Interviewer: The target is a bacterial nucleoside deaminase, and the binder is a nanobody, with each chain numbered sequentially as shown.

Target sequence: MNFTDEKFLRQAIAIAKRARDKGNHPFGAVLVNESGVVLLEGENTVNTEHDATGHAEMNLVRAACKIYDAATLAKCTLYSSTEPCPMCAGAIFWSGIGRVVYALSEAELYAFAPDSENKLPLGCREILAHGGRAVEVIGPAMEDEARVVHVGFWEK
Starting binder sequence: QVQLQESGGGLVQAGGSLRLSCAASGQTSGIYYMGWFRQAPGKEREFVALIALILDFTYYADSVQGRFTISRDNAETTVYLQMNSLKPEDTAVYYCAASLSSKIYSLNDLEYWGQGTQVTVSS

Folding the sequences together gives this model.
Amino acid sequence: MNFTDEKFLRQAIAIAKRARDKGNHPFGAVLVNESGVVLLEGENTVNTEHDATGHAEMNLVRAACKIYDAATLAKCTLYSSTEPCPMCAGAIFWSGIGRVVYALSEAELYAFAPDSENKLPLGCREILAHGGRAVEVIGPAMEDEARVVHVGFWEK
Amino acid sequence: QVQLQESGGGLVQAGGSLRLSCAASGQTSGIYYMGWFRQAPGKEREFVALIALILDFTYYADSVQGRFTISRDNAETTVYLQMNSLKPEDTAVYYCAASLSSKIYSLNDLEYWGQGTQVTVSS
């Protein structure tokens, strides 16, 4: 984890706060090219768009694939406020994105709703390791900062 | 060990404003969260506002969103609740609360509480 990665994880966490403030789930993501330029942002839109697949990473990947080819995306990093779920890990794989950095682990996320059955407890590192294309995965990191947006959100 | 002291309560006309203060003392360098709760007679204590001190992220109950603002002093562990456009239903004892743990999951996980300050909003 380097200083540049921490900068962009903080941006993803700030996006997660914006998503929560709108009534969506508190998740955010940022796509950054090899030169350190932010290409796209993604935020959760599950509630406002009535879209169960409207995860921050899904929205970002969907937009990125309309603009950038796989050769470009292979040199990009996706930063996520929280470990990508199995759906989002799959989307990241198919997009051609070469590197994923995430802050809050899936395990720490699920601790906010320990009695919930709505869990897909399979880590993104394991999922991506089964793929035929290598994807660098870095995380968890900065979990004290990343958990803040989840406090009080998952109650009930 | 942390002690919390609220101040600034009182009687105010509907539509008026008050500013509550919560001064923390003791092991204040380890405080991760501070917040405000309130309890009206015969009702359960309810969440009002929270500030996460690590990022200054703030959260509000729907009933106070847009009218109340939680903030803190940069130099001290003192948290404020600015209450504008007050209504009779805001009448309650207001409690300050804090947590020394970054790993809280629920608003009910705050472990330190003040003794409360009365706010009365007359019509």

Every structure, contact and outcome discussed here is computed by a structure prediction model, not measured, and real binding may differ.

Interviewer: The first design is K103R, in the binder's CDR3. What does it do?

Designer: It leaves computed binding about where it was, so the starting design stays the parent. Lys103 rests against the target's Arg147. Arg103 still does, and adds a salt bridge with the target's Glu108. Sitting a positive charge close to Arg147 may offset that gain.

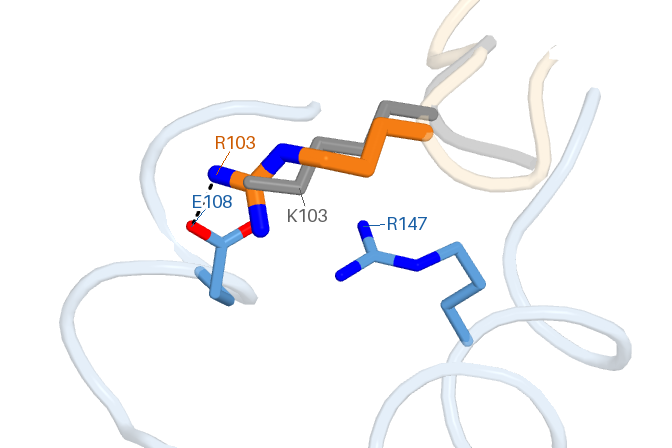
K103R in close-up, with the old side chain gray, the new one orange and target residues Glu108 and Arg147 blue. Dashes in these pictures mark polar contacts in a single prediction; the text goes by what most predictions agree on, which may be fewer bonds.

Interviewer: Next is F57D, in CDR2. What happens there?

Designer: It is predicted to impair binding severely, and the parent is unchanged. Phe57 lies against the target's Ile13, Lys17, Val148 and Val149. The model finds no placement for Asp57 that it trusts, so there are no new contacts to read. A likely reason is that a small, charged side chain cannot replace a large hydrophobic one on this largely greasy patch.

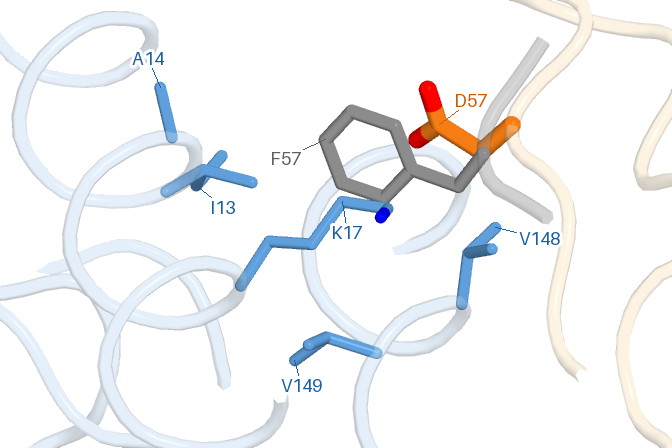
F57D beside target residues Ile13, Ala14, Lys17, Val148 and Val149.

Interviewer: The next design combines L55F/F57K in CDR2 with Y105W/S106T in CDR3. How does it fare?

Designer: It falls far behind in the prediction and is not carried forward. In the parent, Leu55 touches the target's Glu145, and Phe57 covers the patch around Val148. Tyr105 hydrogen-bonds to the target's Glu108 and Arg147 while resting on Ala111 and Phe112, and Ser106 hydrogen-bonds to Glu155. The variant has no reliable modelled pose, so the damage cannot be assigned to any one mutation.

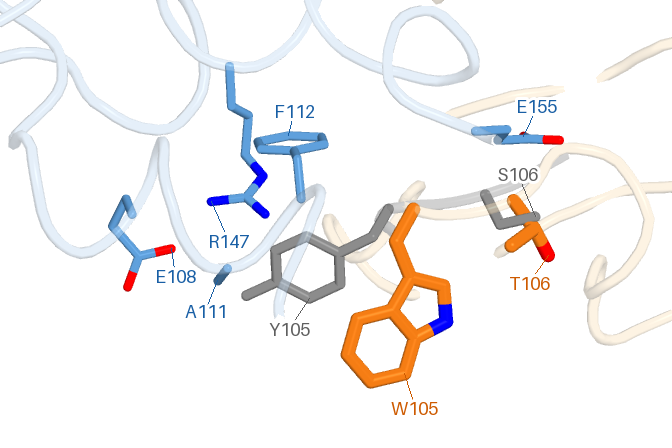
Y105W/S106T, laid onto the earlier design's pose, near target residues Glu108, Ala111, Phe112, Arg147 and Glu155.

Interviewer: What about Y32D, in CDR1?

Designer: It is predicted to destabilize the complex, so the parent stays. Tyr32 only grazes the target's Asp144, and Asp32 makes no lasting contact at all. Phe57 also loses its touch on the target's Val149. Placing a negative charge near Asp144 probably invites repulsion.

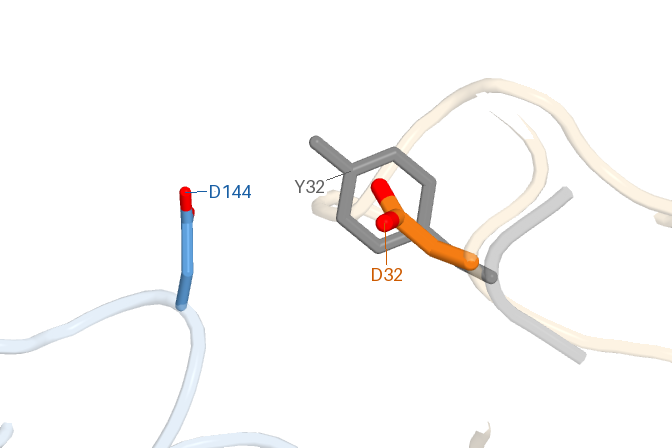
Y32D near target residue Asp144.

Interviewer: S106R changes a small CDR3 residue to a long, charged one. What is its effect?

Designer: It comes out ahead in the prediction and becomes the parent. Ser106 hydrogen-bonds to the target's Glu155, whereas Arg106 lies against that same residue without a listed hydrogen bond. The gain plausibly reflects a positive side chain resting beside a negative one.

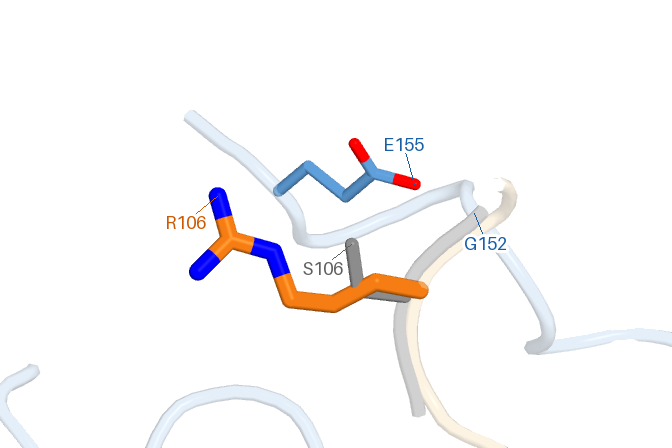
S106R near target residues Gly152 and Glu155.

Interviewer: Now Y33F in CDR1, L50N/Y59D in or beside CDR2, and Y105Q in CDR3, all together. Where does that land?

Designer: Computed binding goes down, and the S106R parent is kept. Phe33 still covers the target's Val151 and also reaches Val148. Asn50 loses Leu50's faint touch on Val151. Asp59 gains a salt bridge with the target's Arg20, but gives up Tyr59's packing on Lys17 and Arg20 and its hydrogen bond to the backbone of Val148. Gln105 keeps its place on Ala111 and Phe112 and adds a hydrogen bond to Ala111's backbone. The losses at 59 look substantial, but the design does not isolate them.

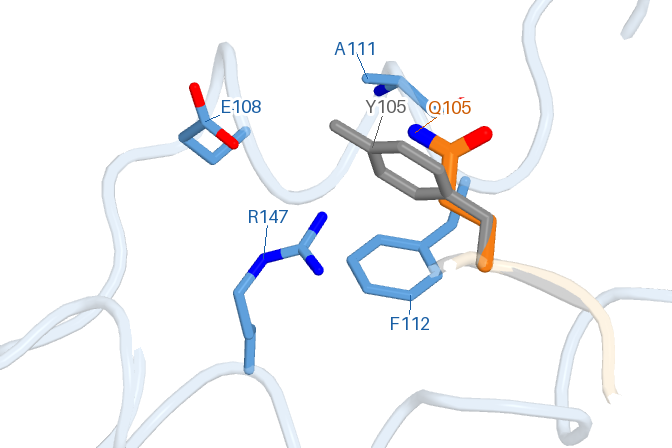
Y105Q near target residues Glu108, Ala111, Phe112 and Arg147.

Interviewer: L107F enlarges a hydrophobic side chain in CDR3. Does the model respond?

Designer: Yes, it is predicted to improve binding, and Phe107 joins Arg106 in the parent. Leu107 rests on the target's Gly152, and its backbone hydrogen-bonds to Glu155. Phe107 drops that hydrogen bond but covers both Val151 and Gly152. The larger aromatic surface against Val151 may be worth more than the lost bond.

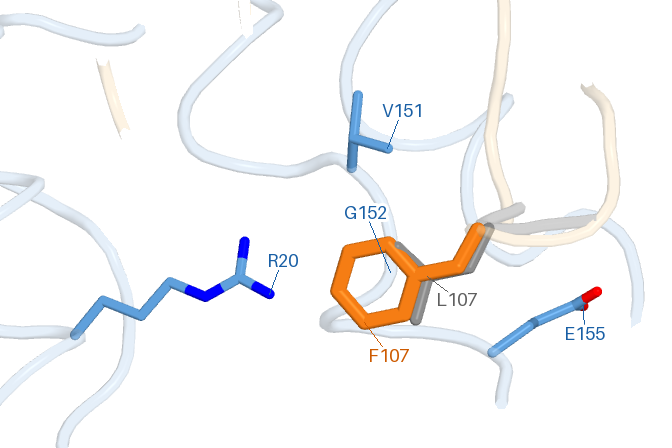
L107F near target residues Arg20, Val151, Gly152 and Glu155.

Interviewer: Next come Y32A in CDR1, A52V in CDR2, and I104L/F107L in CDR3. What does the combination do?

Designer: It is predicted to diminish binding by a large margin, so the parent stands. Ala32 loses the light contact with the target's Asp144. Val52 still sits on Val148, and Leu104 on Val151, though residue 104's backbone bond to Arg147 is gone. Leu107 recovers its backbone bond to Glu155, and Tyr105 gains a hydrogen bond to Glu108. Elsewhere, backbone bonds from Ser102 to Arg147 and between Tyr105 and Gly152 disappear. These mixed contacts do not explain so large a drop, or say which mutation causes it.

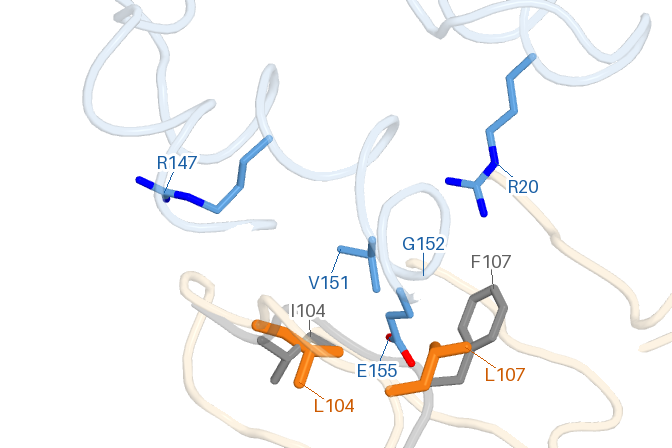
F107L/I104L near target residues Arg20, Arg147, Val151, Gly152 and Glu155.

Interviewer: Back to CDR2, with F57N. How does a neutral polar residue do?

Designer: It comes out far behind in the prediction, and Phe57 remains. Asn57 just brushes the target's Val148, abandoning Ile13, Lys17 and Val149. Tyr59 moves onto Val148 and Val149 but loses its hydrogen bond to Val148's backbone. The probable problem is too little hydrophobic surface at 57.

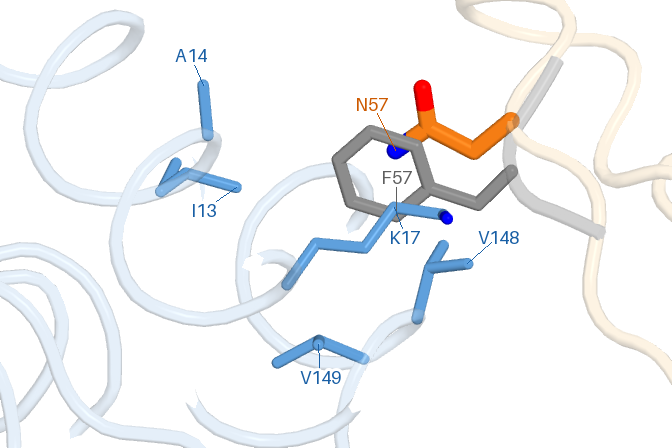
F57N beside target residues Ile13, Ala14, Lys17, Val148 and Val149.

Interviewer: K103S/R106S/F107L/L110F changes four CDR3 residues. What follows?

Designer: Computed binding drops sharply, and none of the four is carried forward. The parent's Lys103 lies on the target's Arg147, Arg106 on Glu155, and Phe107 on Val151 and Gly152, while Leu110 has no steady target contact. The new pose is too uncertain to interpret, so the blame stays shared.

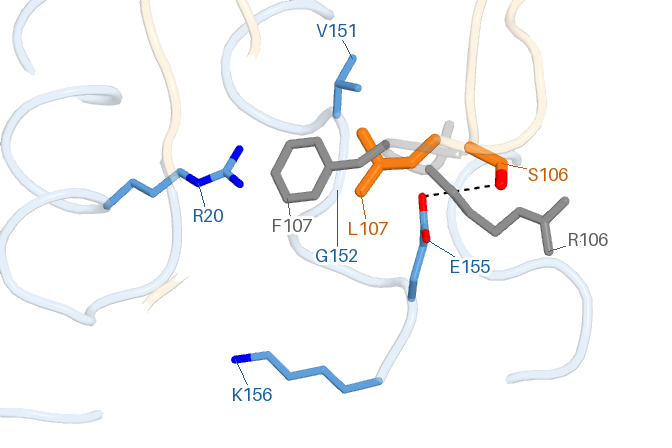
F107L/R106S near target residues Arg20, Val151, Gly152, Glu155 and Lys156.

Interviewer: And F57T, which is smaller than Phe but less polar than Asn?

Designer: It is also predicted to impair binding badly, leaving the parent in place. Thr57 keeps only the target's Val148. Tyr33 loses Val151, and Tyr59 loses its hydrogen bond to Val148's backbone. As with Asn57, the shortage of hydrophobic cover is a reasonable explanation.

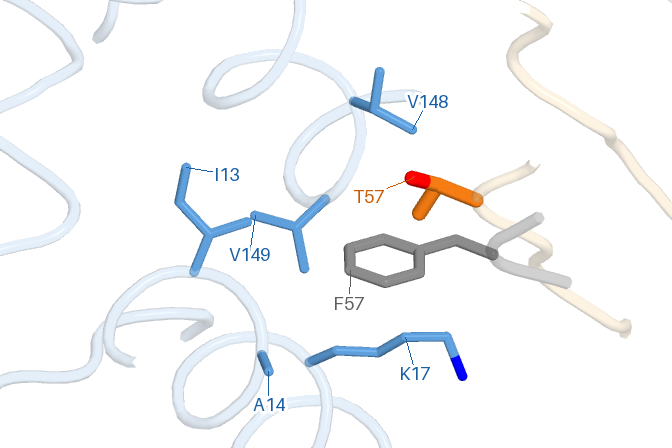
F57T beside target residues Ile13, Ala14, Lys17, Val148 and Val149.

Interviewer: Y105R swaps an aromatic CDR3 residue for a positive one. What changes?

Designer: Overall, almost nothing: computed binding holds level, and Tyr105 stays in the parent. Tyr105 rests on the target's Ala111 and Phe112. Arg105 trades Ala111 for Pro114, keeps Phe112 and the backbone pairing with Gly152, and forms a salt bridge with Glu155. The new charge pairing perhaps just balances the lost aromatic contact.

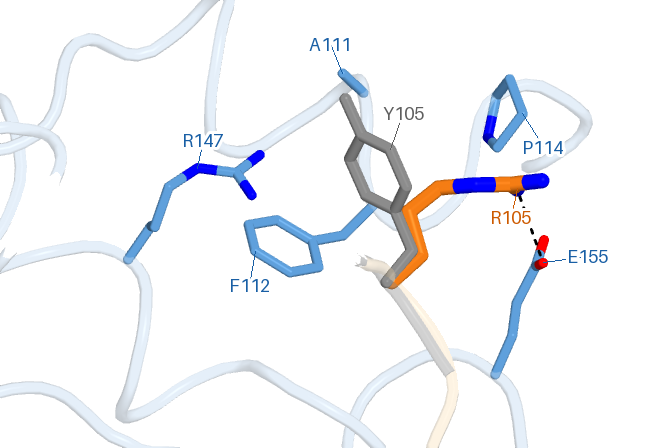
Y105R near target residues Ala111, Phe112, Pro114, Arg147 and Glu155.

Interviewer: L55N/F57I in CDR2 now joins K103R/Y105R in CDR3. Is the combination different?

Designer: It is predicted to boost binding, and all four mutations enter the parent. Asn55 replaces Leu55's packing on the target's Glu145 with a hydrogen bond to that residue's backbone. Ile57 keeps Lys17 and Val148 but gives up Ile13 and Val149. Arg103 pairs with Glu108, still close to Arg147, and Arg105 pairs with Glu155. Tyr32 now rests on Asp144, and Tyr59 hydrogen-bonds to Arg20 and to Val149's backbone, although Ser102 and Ile104 lose backbone bonds to Arg147. Both arginines were neutral alone in earlier parents, so the gain may come from CDR2 or from the combination.

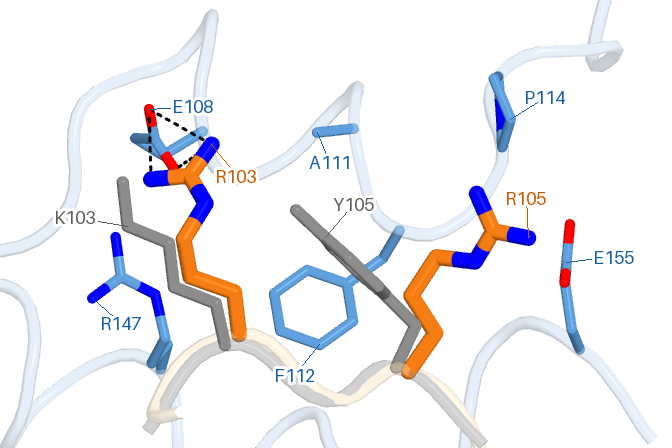
Y105R/K103R near target residues Glu108, Ala111, Phe112, Pro114, Arg147 and Glu155.

Interviewer: N55L puts leucine back at 55 in that parent. What then?

Designer: It is predicted to destabilize the complex strongly, so Asn55 stays. Leu55 again packs on the target's Glu145, but the hydrogen bond to its backbone is lost, as is Tyr59's bond to Arg20. Leucine's side chain cannot hydrogen-bond, which probably matters in this context.

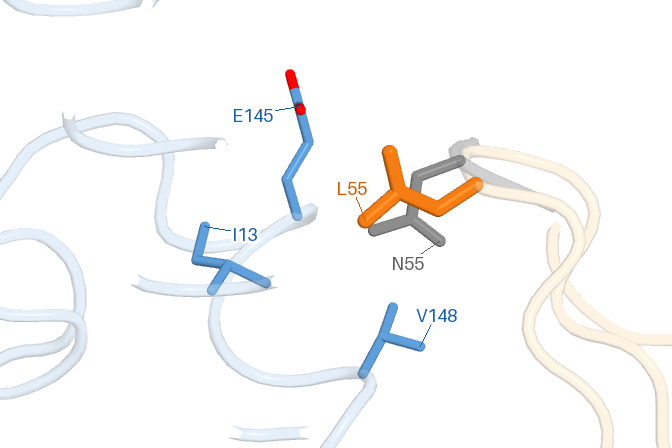
N55L near target residues Ile13, Glu145 and Val148.

Interviewer: Next is Y33L in CDR1, N55Y in CDR2 and S102M/R105I in CDR3. How does it compare?

Designer: It sits far behind the parent, which is retained. At stake are Tyr33's cover of the target's Val148 and Val151, Asn55's bond to Glu145's backbone, Ser102's hydrogen bond to Asp144, and Arg105's salt bridge with Glu155. With no dependable pose for the variant, their separate effects stay unknown.

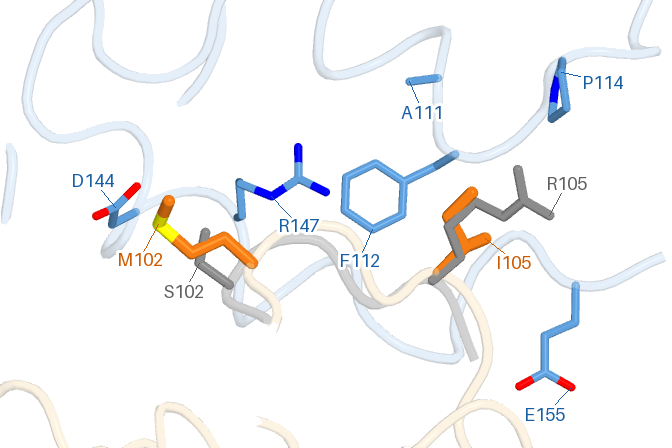
R105I/S102M near target residues Ala111, Phe112, Pro114, Asp144, Arg147 and Glu155.

Interviewer: Last, I54R in CDR2 with R105L/R106S/F107Y in CDR3?

Designer: Computed binding goes down steeply, and the parent again remains. Its Ile54 lies on the target's Asp144 and Glu145, Arg105 pairs with Glu155, Arg106 rests on Glu155 and Lys156, and Phe107 covers Val151 and Gly152. The model gives no trustworthy new arrangement, so no single mutation can be blamed.

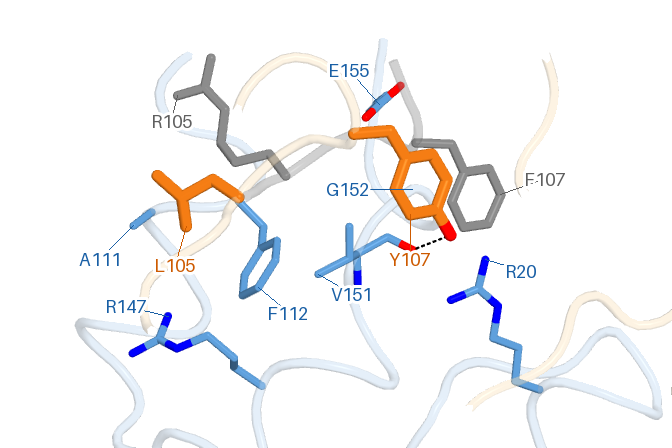
R105L/F107Y near target residues Arg20, Ala111, Phe112, Arg147, Val151, Gly152 and Glu155.

Interviewer: Which design finishes best?

Designer: The one carrying L55N/F57I/K103R/Y105R/S106R/L107F, which is predicted to bind far better than the start.

Final binder sequence: QVQLQESGGGLVQAGGSLRLSCAASGQTSGIYYMGWFRQAPGKEREFVALIALINDITYYADSVQGRFTISRDNAETTVYLQMNSLKPEDTAVYYCAASLSSRIRRFNDLEYWGQGTQVTVSS

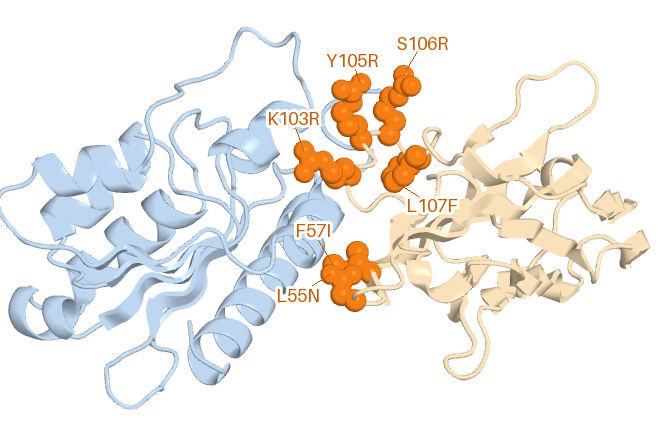
The whole final complex, with the target pale blue, the binder pale orange and the side chains that differ from the start shown as orange spheres.

Interviewer: So what does this target want from a binder?

Designer: The predictions favor a hydrophobic side chain at 57, against the target's Lys17 and Val148. Phe and Ile both appear in leading designs, while Asp, Asn and Thr each fall far behind alone. At 55, Asn is favored over Leu in the final context, where it reaches Glu145's backbone.

In CDR3, they favor Arg at 106, beside the target's Glu155, and Phe at 107, over Val151 and Gly152; each comes out ahead when added alone. Arg at 103 and 105 can pair with Glu108 and Glu155, but neither helps by itself, so their value within the combination is unsettled.

Tyr32 is best kept from becoming acidic near Asp144. Tyr33, Tyr59 and Ser102 also hold modelled contacts, with Val148 and Val151, Lys17 and Arg20, and Asp144 respectively, but they were changed only in groups, so keeping them is a cautious choice rather than a tested rule. Above all, the predictions advise against polar or charged replacements at 57.